# Designing a minibinder for a bacterial DinB-like domain-containing protein

Target sequence: MSEPPPLTLTQVAGLLRATAATLRAEADALGPDGLRWHPAPGEWCVNEVLGHIIEAERRGFAGRIREILDQPGKRLESWDVAQVARERRDCERDGLELLREFEELRDESVRLVLGLRPEQMELSGEHPLVGELRIVDLLHEWPHHDRNHVRQILANVQAYVWPHMGNAQRFSEVD

Starting binder: MMSEEERRRELKKELNRLIRRFLRLATQYEIAMSDPEEAIAYGEPLEEMMAEVQREIIEVRRKLQ

A model of the two together, with the target as the first chain:
């Protein structure tokens, strides 16, 4: 079976914009209290997911692309995701402020992506956990990573509405 | 005092709540394991939470027997 072709830069930019639009729509509908809500002990609130993708933008995707453009072949840094989340305390924050911060970062990221040239796609850095990462690799991982975390946010919304679904819960019940 | 039918209904609601939680945790685990930095941060804690929820599911099912 044939693989799909690689995304164009325009397609990557479009998928990155779509994430922000989706998160804006869901967050506006759910509201700040819903964004702070935890589905169960030990599970993230929506704000924690937002905080994670903000840090992933700065430290990961856009940040790593900028490092590679500046110093091709550079050793990239891993980051302590759990420590950063503990220090951020996102569920104590206003989720609409987090979303605005993300939207600003994402606008910059879209401009970065649209400014890339085809000859830059093979430029790479060295990641301590996975080895060589080319810019083209990061451009494809980015929308994949976005969708993973959109899934988390949508799962929180599903958990939020579940207690009030009455008999409609039976559509989803298992034996 | 709860009737037997009411008790079973409440246990079944709790069972489904636990199953839904397990499925959410499984999704979070899949997501974490698809990124090495997240896997280091959350893989083992998620495995532990899933195991605990699974034990709770087993106990509720025992009570429904």
């Amino acid at each position: 079976m044939s693989e799909p072709p690689p995304l164009t830069l325009t397609q990557v930019a479009g998928l990155l914009r779509a994430t922000a639009a989706t998160l804006r729509a869901e967050a506006d509908a759910l509201g700040p209290d819903g964004l702070r809500w935890h589905p169960a002990p030990g599970e993230w609130c929506v704000n924690e997911v937002l905080g994670h993708i903000i840090e992933a933008e700065r430290r990961g995707f856009a940040g790593r692309i900028r490092e590679i453009l500046d110093q091709p072949g550079k050793r990239l840094e891993s980051w302590d995701v759990a420590q950063v989340a503990r220090e951020r305390r996102d569920c104590e924050r206003d989720g609409l402020e987090l979303l605005r911060e993300f939207e600003e970062l994402r606008d910059e990221s879209v401009r970065l992506v649209l400014g890339l040239r085809p000859e830059q796609m093979e430029l790479s850095g060295e990641h301590p956990l996975v080895g060589e990462l080319r810019i083209v690799d990061l451009l494809h991982e980015w929308p994949h990573h976005d969708r993973n975390h959109v899934r988390q946010i949508l799962a929180n919304v599903q958990a939020y509405v579940w207690p009030h679904m009455g008999n409609a819960q039976r559509f989803s019940e298992v034996d | 005092m709860m009737s037997e039918e009411e008790r079973r209904r409440e246990l079944k609601k709790e069972l489904n709540r636990l199953i839904r939680r397990f499925l959410r945790l499984a999704t979070q685990y899949e997501i974490a394991m698809s990124d090495p930095e997240e896997a280091i941060a959350y893989g083992e804690p998620l495995e532990e939470m899933m195991a605990e929820v699974q034990r709770e599911i087993i106990e509720v099912r025992r009570k429904l027997q």

All structures and binding effects described here are computed predictions, with no experimental measurement behind them.

## Design 1: I19V + L23Q + Y42F

In the binder's first helix, I19 rests on target V174 and L23 has no steady partner. In its second, Y42 lies against target W44, V81 and A82. What happens with I19V + L23Q + Y42F?

Prediction: The combination is expected to enhance affinity. V19 and F42 keep the same partners, and Q23 stays free. Phenylalanine may suit that nonpolar patch, but the contacts do not explain the gain. This becomes the template, the design on which further changes are made.

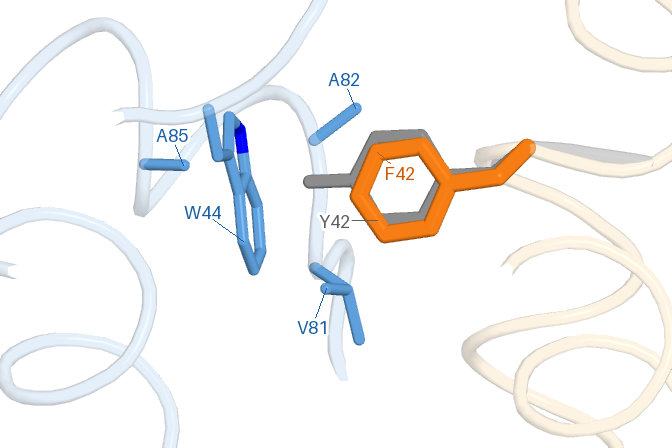
Y42F beside target W44, V81 and A82, with the old side chain gray, the new one orange and target residues blue. Each close-up shows one of several predicted models, with close polar atoms joined by dashes; the text counts only contacts that most of the models share.

## Design 2: R24K + E30D + E37N

Binder R24, E30 and E37 form salt bridges with target E43, R151 and R64, respectively, and E37 also hydrogen-bonds to target H127. How does R24K + E30D + E37N fare?

Prediction: Computed binding goes down sharply, and the template stays. K24 and D30 preserve their salt bridges, while the shorter, neutral N37 loses both its bridge and its hydrogen bond, making it the likeliest cause.

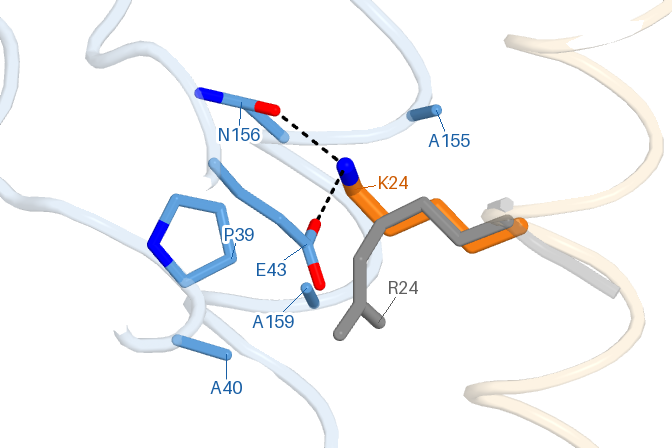
R24K among target P39, E43, N156 and A159.

## Design 3: L25E + A41L + F42L

Binder L25 touches target E43, A41 sits against target V81 and A82, and F42 covers those two and W44. What does L25E + A41L + F42L do?

Prediction: It is expected to hurt greatly, so the template stands. E25 brings a negative charge near target E43, L41 shifts to target D80, and L42 only grazes V81 and A82. Repulsion and a poorer nonpolar fit may both contribute.

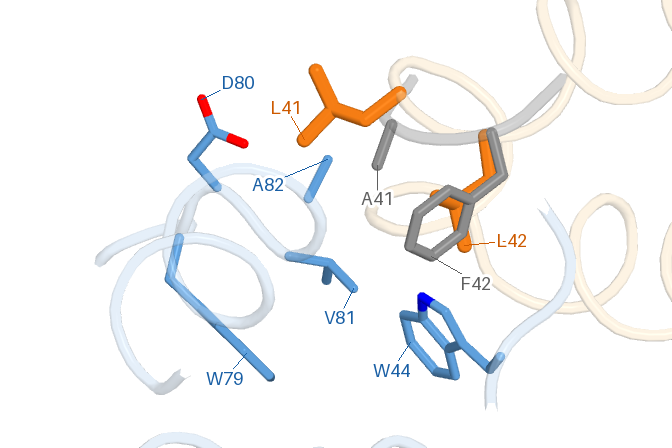
A41L + F42L near target W44, D80, V81 and A82.

## Design 4: N16R + V19I + Q28D

Binder N16 touches target E173 and hydrogen-bonds to the backbone of V174, the residue that binder V19 leans on. Binder Q28 hydrogen-bonds to target E43. Where does N16R + V19I + Q28D lead?

Prediction: Computed binding is about the same, and the template is kept. R16 trades its hydrogen bond for contact with target Q169, near the like-charged R170, and I19 loses its partner. D28 sits near acidic E43 but bonds to target Q152. Gains and losses may cancel.

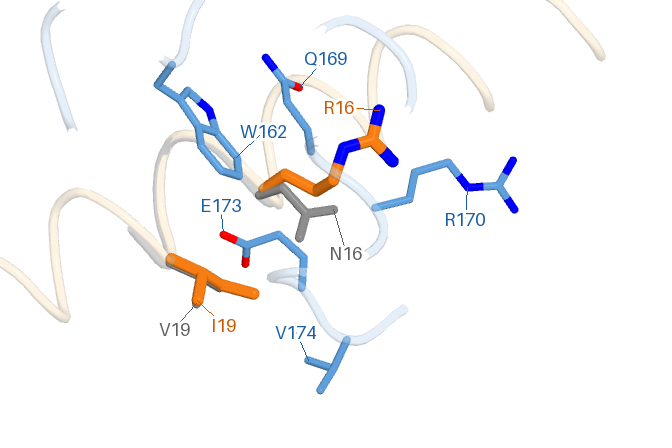
N16R + V19I near target Q169, R170, E173 and V174.

## Design 5: R21K + D35N + E38Q

Binder R21 touches target A40, bonds to the P41 backbone and pairs with E43. In the binder's loop, D35 lies near acidic target E141, while binder E38 hydrogen-bonds to target H52, H145 and H149. What follows from R21K + D35N + E38Q?

Prediction: The set is expected to reduce affinity and is dropped. N35 removes a like-charge pairing, but K21 barely reaches the target and Q38 keeps its hydrogen bond only to H52. The histidine cluster may prefer a carboxylate, whose oxygens both accept hydrogen bonds.

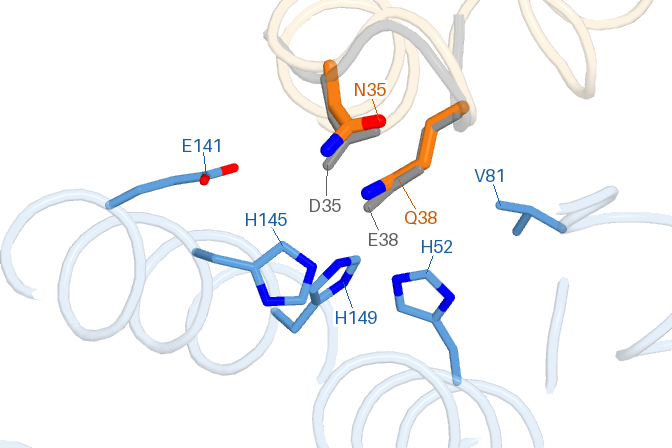
E38Q + D35N with target H52, E141, H145 and H149.

## Design 6: R17F + T27L + A39K

Binder R17 and A39 have no lasting target contact, and T27, in the first helix, just brushes target R151. How does R17F + T27L + A39K compare with the template?

Prediction: Computed binding goes up, making this the new template. L27 settles against target R151, while F17 and K39 have no steady partners. Leucine may cover arginine's hydrocarbon stem and also favors helices more than threonine does, though its share of the gain is not isolated.

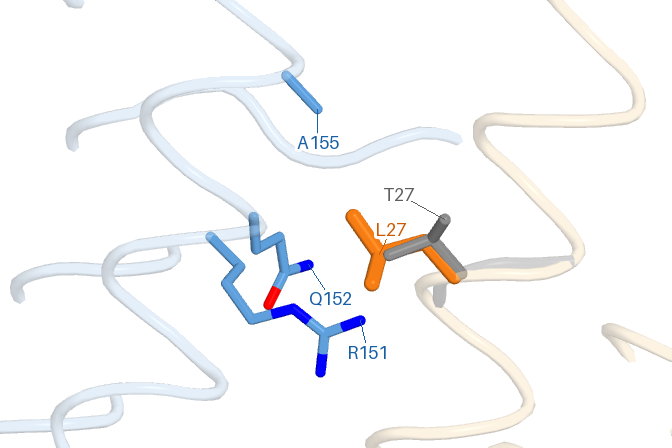
T27L beside target R151, Q152 and A155.

## Design 7: V19I + A41S + M49A

Binder V19 contacts target V174, A41 contacts target V81 and A82, and M49 skims target G42. What is the effect of V19I + A41S + M49A?

Prediction: Affinity is expected to stay about level, and the template is unchanged. I19 holds V174, and A49 gives up a marginal contact. S41 hydrogen-bonds to target D80 and the backbone of V81 and A82, which may merely repay the cost of taking a hydroxyl out of water.

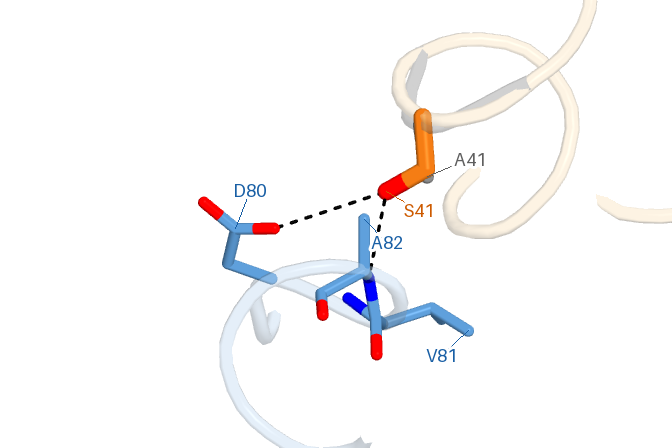
A41S against target D80, V81 and A82.

## Design 8: S34I + E37K + E38Q

Binder S34 hydrogen-bonds to target N148. Binder E37 engages target R64, S78, W79 and H127, and E38 holds the histidine cluster. What comes of S34I + E37K + E38Q?

Prediction: These changes are expected to reduce affinity severely and are discarded. I34 loses the N148 bond, K37 puts a positive charge beside target R64, and Q38 again bonds only to H52. Dismantling this polar network probably explains the drop.

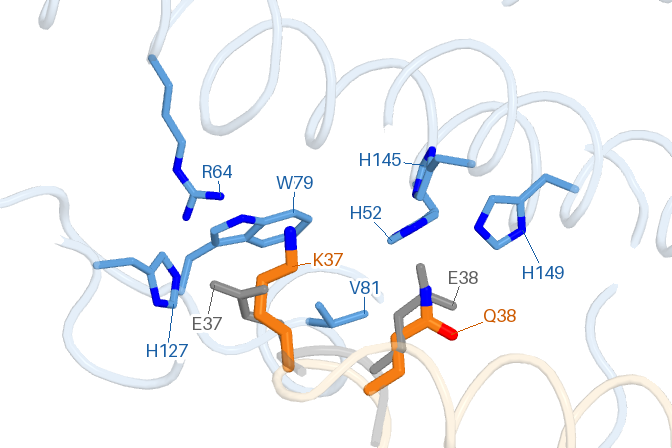
E37K + E38Q among target H52, R64, W79, H145 and H149.

## Design 9: R20I + S34N + I40L

Binder R20 lies on target W162, S34 bonds to target N148, and I40, in the second helix, touches target L129. Does R20I + S34N + I40L help or hurt?

Prediction: It is expected to hurt, leaving the template in place. I20 still touches W162, N34 exchanges the N148 bond for contact with target H144, and L40 scarcely meets L129. Binder N16 also loses its bond to the target backbone. The lost hydrogen bonds may matter, as may arginine's attraction to an aromatic ring.

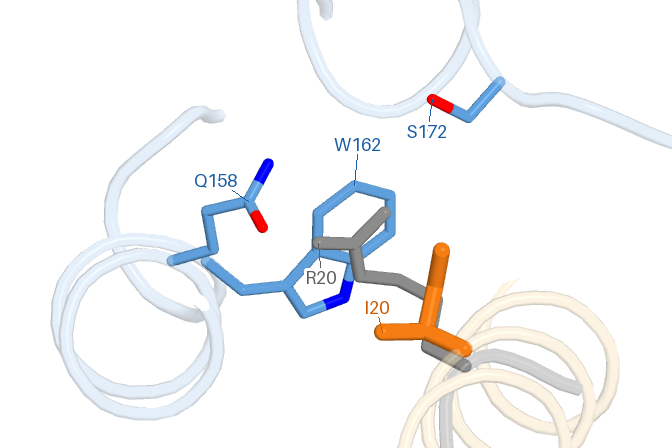
R20I near target Q158, W162 and S172.

## Design 10: L15R + R20F + E30Y

Binder L15 lightly touches target V174 and D175, R20 rests on target W162, and E30 pairs with target R151. What does L15R + R20F + E30Y bring?

Prediction: Computed binding goes down, so the template remains. R15 gains a salt bridge to D175, and F20 spreads over target Q158, A159 and W162. However, Y30 touches R151 without a charge pair, and binder N16 again loses its bond to the target backbone. These losses plausibly outweigh the added contacts.

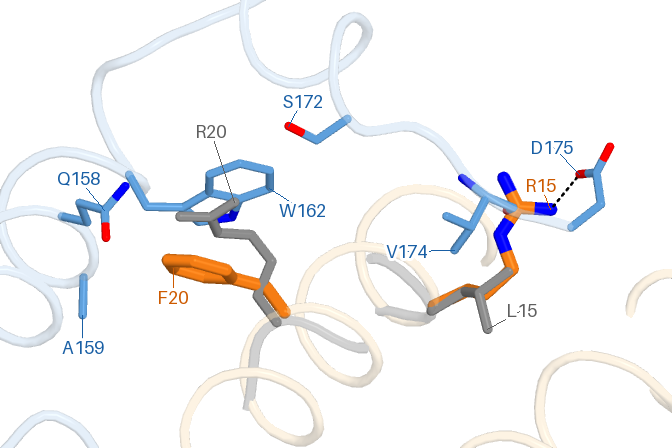
R20F + L15R with target Q158, A159, W162 and D175.

## Design 11: L15I + I40G + F42L

Binder L15 sits at the edge of target V174 and D175, I40 meets target L129, and F42 lies on target W44, V81 and A82. How does L15I + I40G + F42L turn out?

Prediction: The trio is expected to reduce affinity and is not kept. I15 and G40 have no steady partners, and L42 misses W44, as in Design 3. Losing the aromatic contact may be costly, and glycine may loosen the helix.

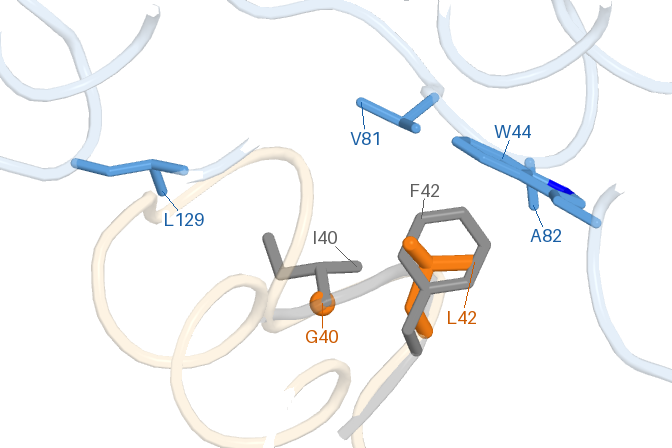
F42L + I40G near target W44, V81, A82 and L129.

## Design 12: L27S + E38S + F42R

Binder L27 leans on target R151, E38 bonds to the target histidines, and F42 occupies the patch around target W44. What happens under L27S + E38S + F42R?

Prediction: Computed binding goes down steeply, and the template holds. S27 hydrogen-bonds to R151, but S38 loses its histidine bonds, probably because it is too short. R42 keeps W44 while leaving target V81 and A82, a nonpolar surface likely unsuited to a charge.

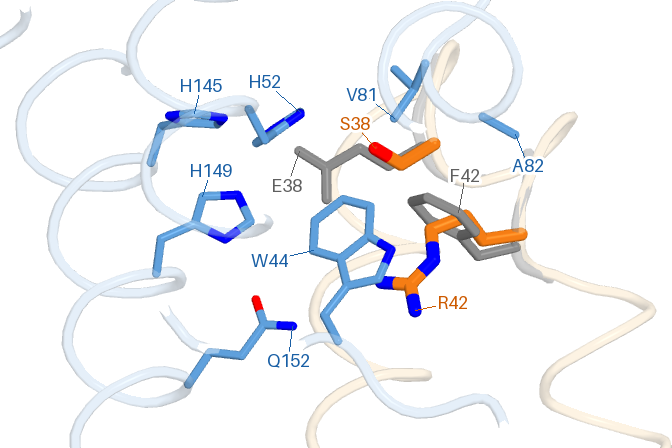
E38S + F42R among target W44, H52, V81, H145 and H149.

## Design 13: V19L + R24F + E37T

Binder V19 touches target V174, while R24 and E37 form salt bridges with target E43 and R64. What should we expect of V19L + R24F + E37T?

Prediction: A large loss of affinity is expected, so the template is retained. L19 keeps V174, F24 touches E43 without pairing charges, and T37 hardly reaches the target. Binder N16 and R21 also lose their bonds to the target backbone. The missing salt bridges are the likely main cost.

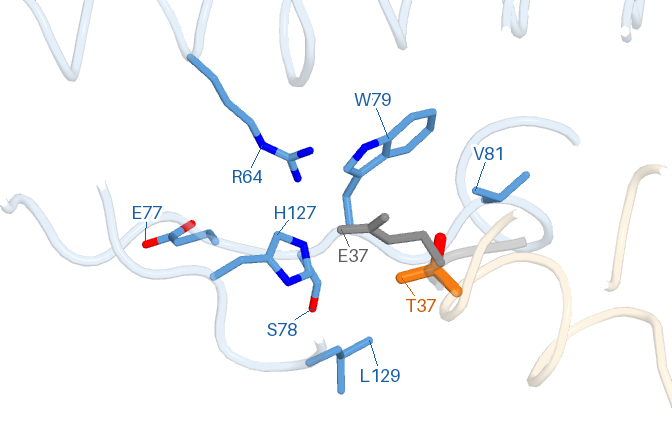
E37T near target R64, S78, W79 and H127.

## Design 14: L15V + R21K + P36M

Binder L15 grazes target V174 and D175, and R21 engages target A40, P41 and E43. Binder P36 starts the second helix against target H127, L129 and V130. Which way does L15V + R21K + P36M move things?

Prediction: It is expected to hurt and is set aside. V15 loses touch, K21 retains only A40, and M36 leaves H127. Lysine again fails to bond to E43, and proline's rigid ring may be useful at the start of the helix.

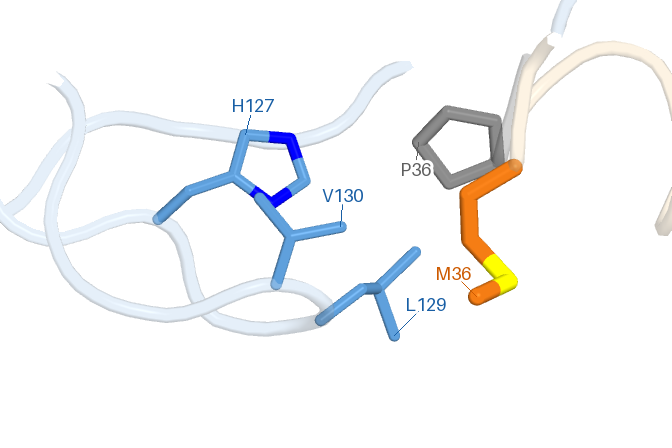
P36M against target H127, L129 and V130.

## Design 15: R21H + I40V + E44K

Binder R21 pairs with target E43 and contacts A40 and P41. Binder I40 touches target L129, and binder E44 has no steady partner. What results from R21H + I40V + E44K?

Prediction: The combination is expected to enhance affinity and becomes the template. H21 touches A40 and hydrogen-bonds to E43, V40 only brushes L129, and K44 stays free. Elsewhere, binder K12 gains salt bridges to target E173 and D175. Those bridges, along with an E43 bond that lysine at position 21 never made, may explain the gain.

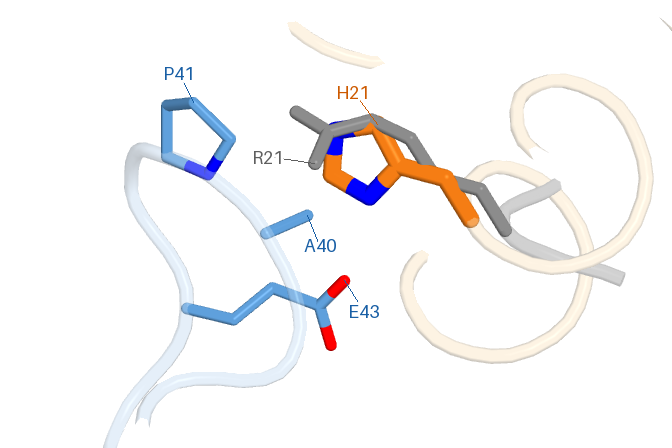
R21H beside target A40, P41 and E43.

## Design 16: L15Y + L27P + F42Y

Binder L15 now rests on target V174 and D175, L27 on target R151, and F42 on target W44, V81 and A82. How does L15Y + L27P + F42Y fare?

Prediction: Computed binding goes down heavily, and the template stays. Y42 keeps the same partners, but Y15 loses contact, P27 barely meets R151, and binder K12 loses its salt bridges. Proline within the first helix probably distorts it, since it cannot donate a backbone hydrogen bond.

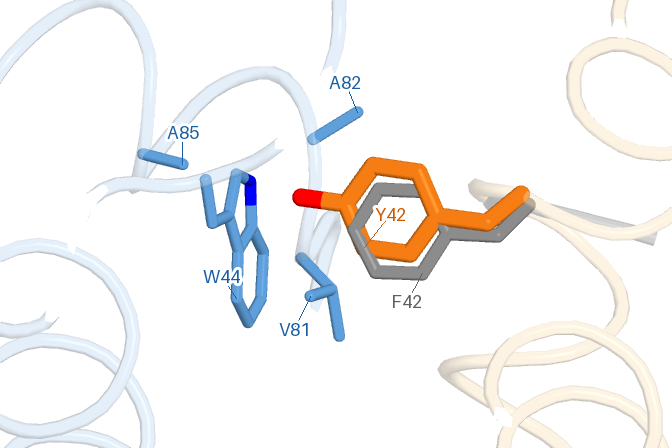
F42Y against target W44, V81 and A82.

## What this target wants from a binder

Design 15 is the best overall, with predicted binding far better than the start and a confidently modelled interface. It carries I19V + L23Q + Y42F, R17F + T27L + A39K and R21H + I40V + E44K.

Final binder: MMSEEERRRELKKELNFLVRHFQRLALQYEIAMSDPEEKVAFGKPLEEMMAEVQREIIEVRRKLQ

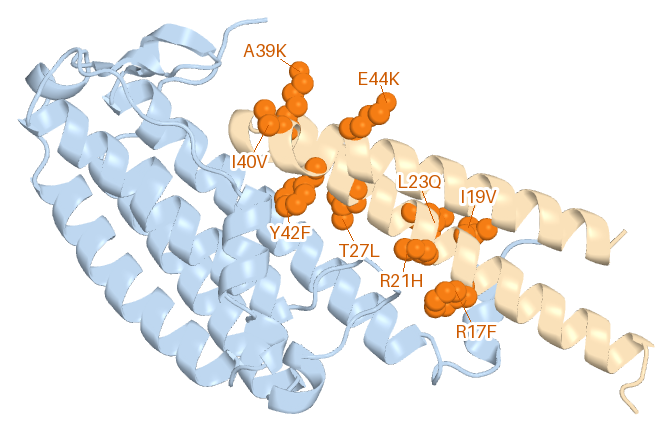
The final complex, with the target pale blue, the binder pale orange and side chains that differ from the start as orange spheres.

Changes always came in groups, so preferences at single positions are inferences. The predictions most clearly favor glutamate at binder 37, facing target R64 and H127, and at 38, facing target H52, H145 and H149. Every design that replaced either fared worse. Nearby, they favor binder S34 for target N148, P36 against target L129 and V130, a small residue at 41, and phenylalanine at 42 on target W44, V81 and A82.

Along the binder's first helix, they favor H21 and R24 at target E43, L27 and an acid at 30 beside target R151, R20 on target W162, and K12 near the target's acidic tail. Binder position 19 accepts valine or isoleucine.

The predictions argue against shortening, neutralizing or reversing the charge of binder E37, and against weakening the histidine bonds of E38. They also disfavor lysine at 21, bulk at 41, leucine or arginine at 42, and proline or glycine inside the helices.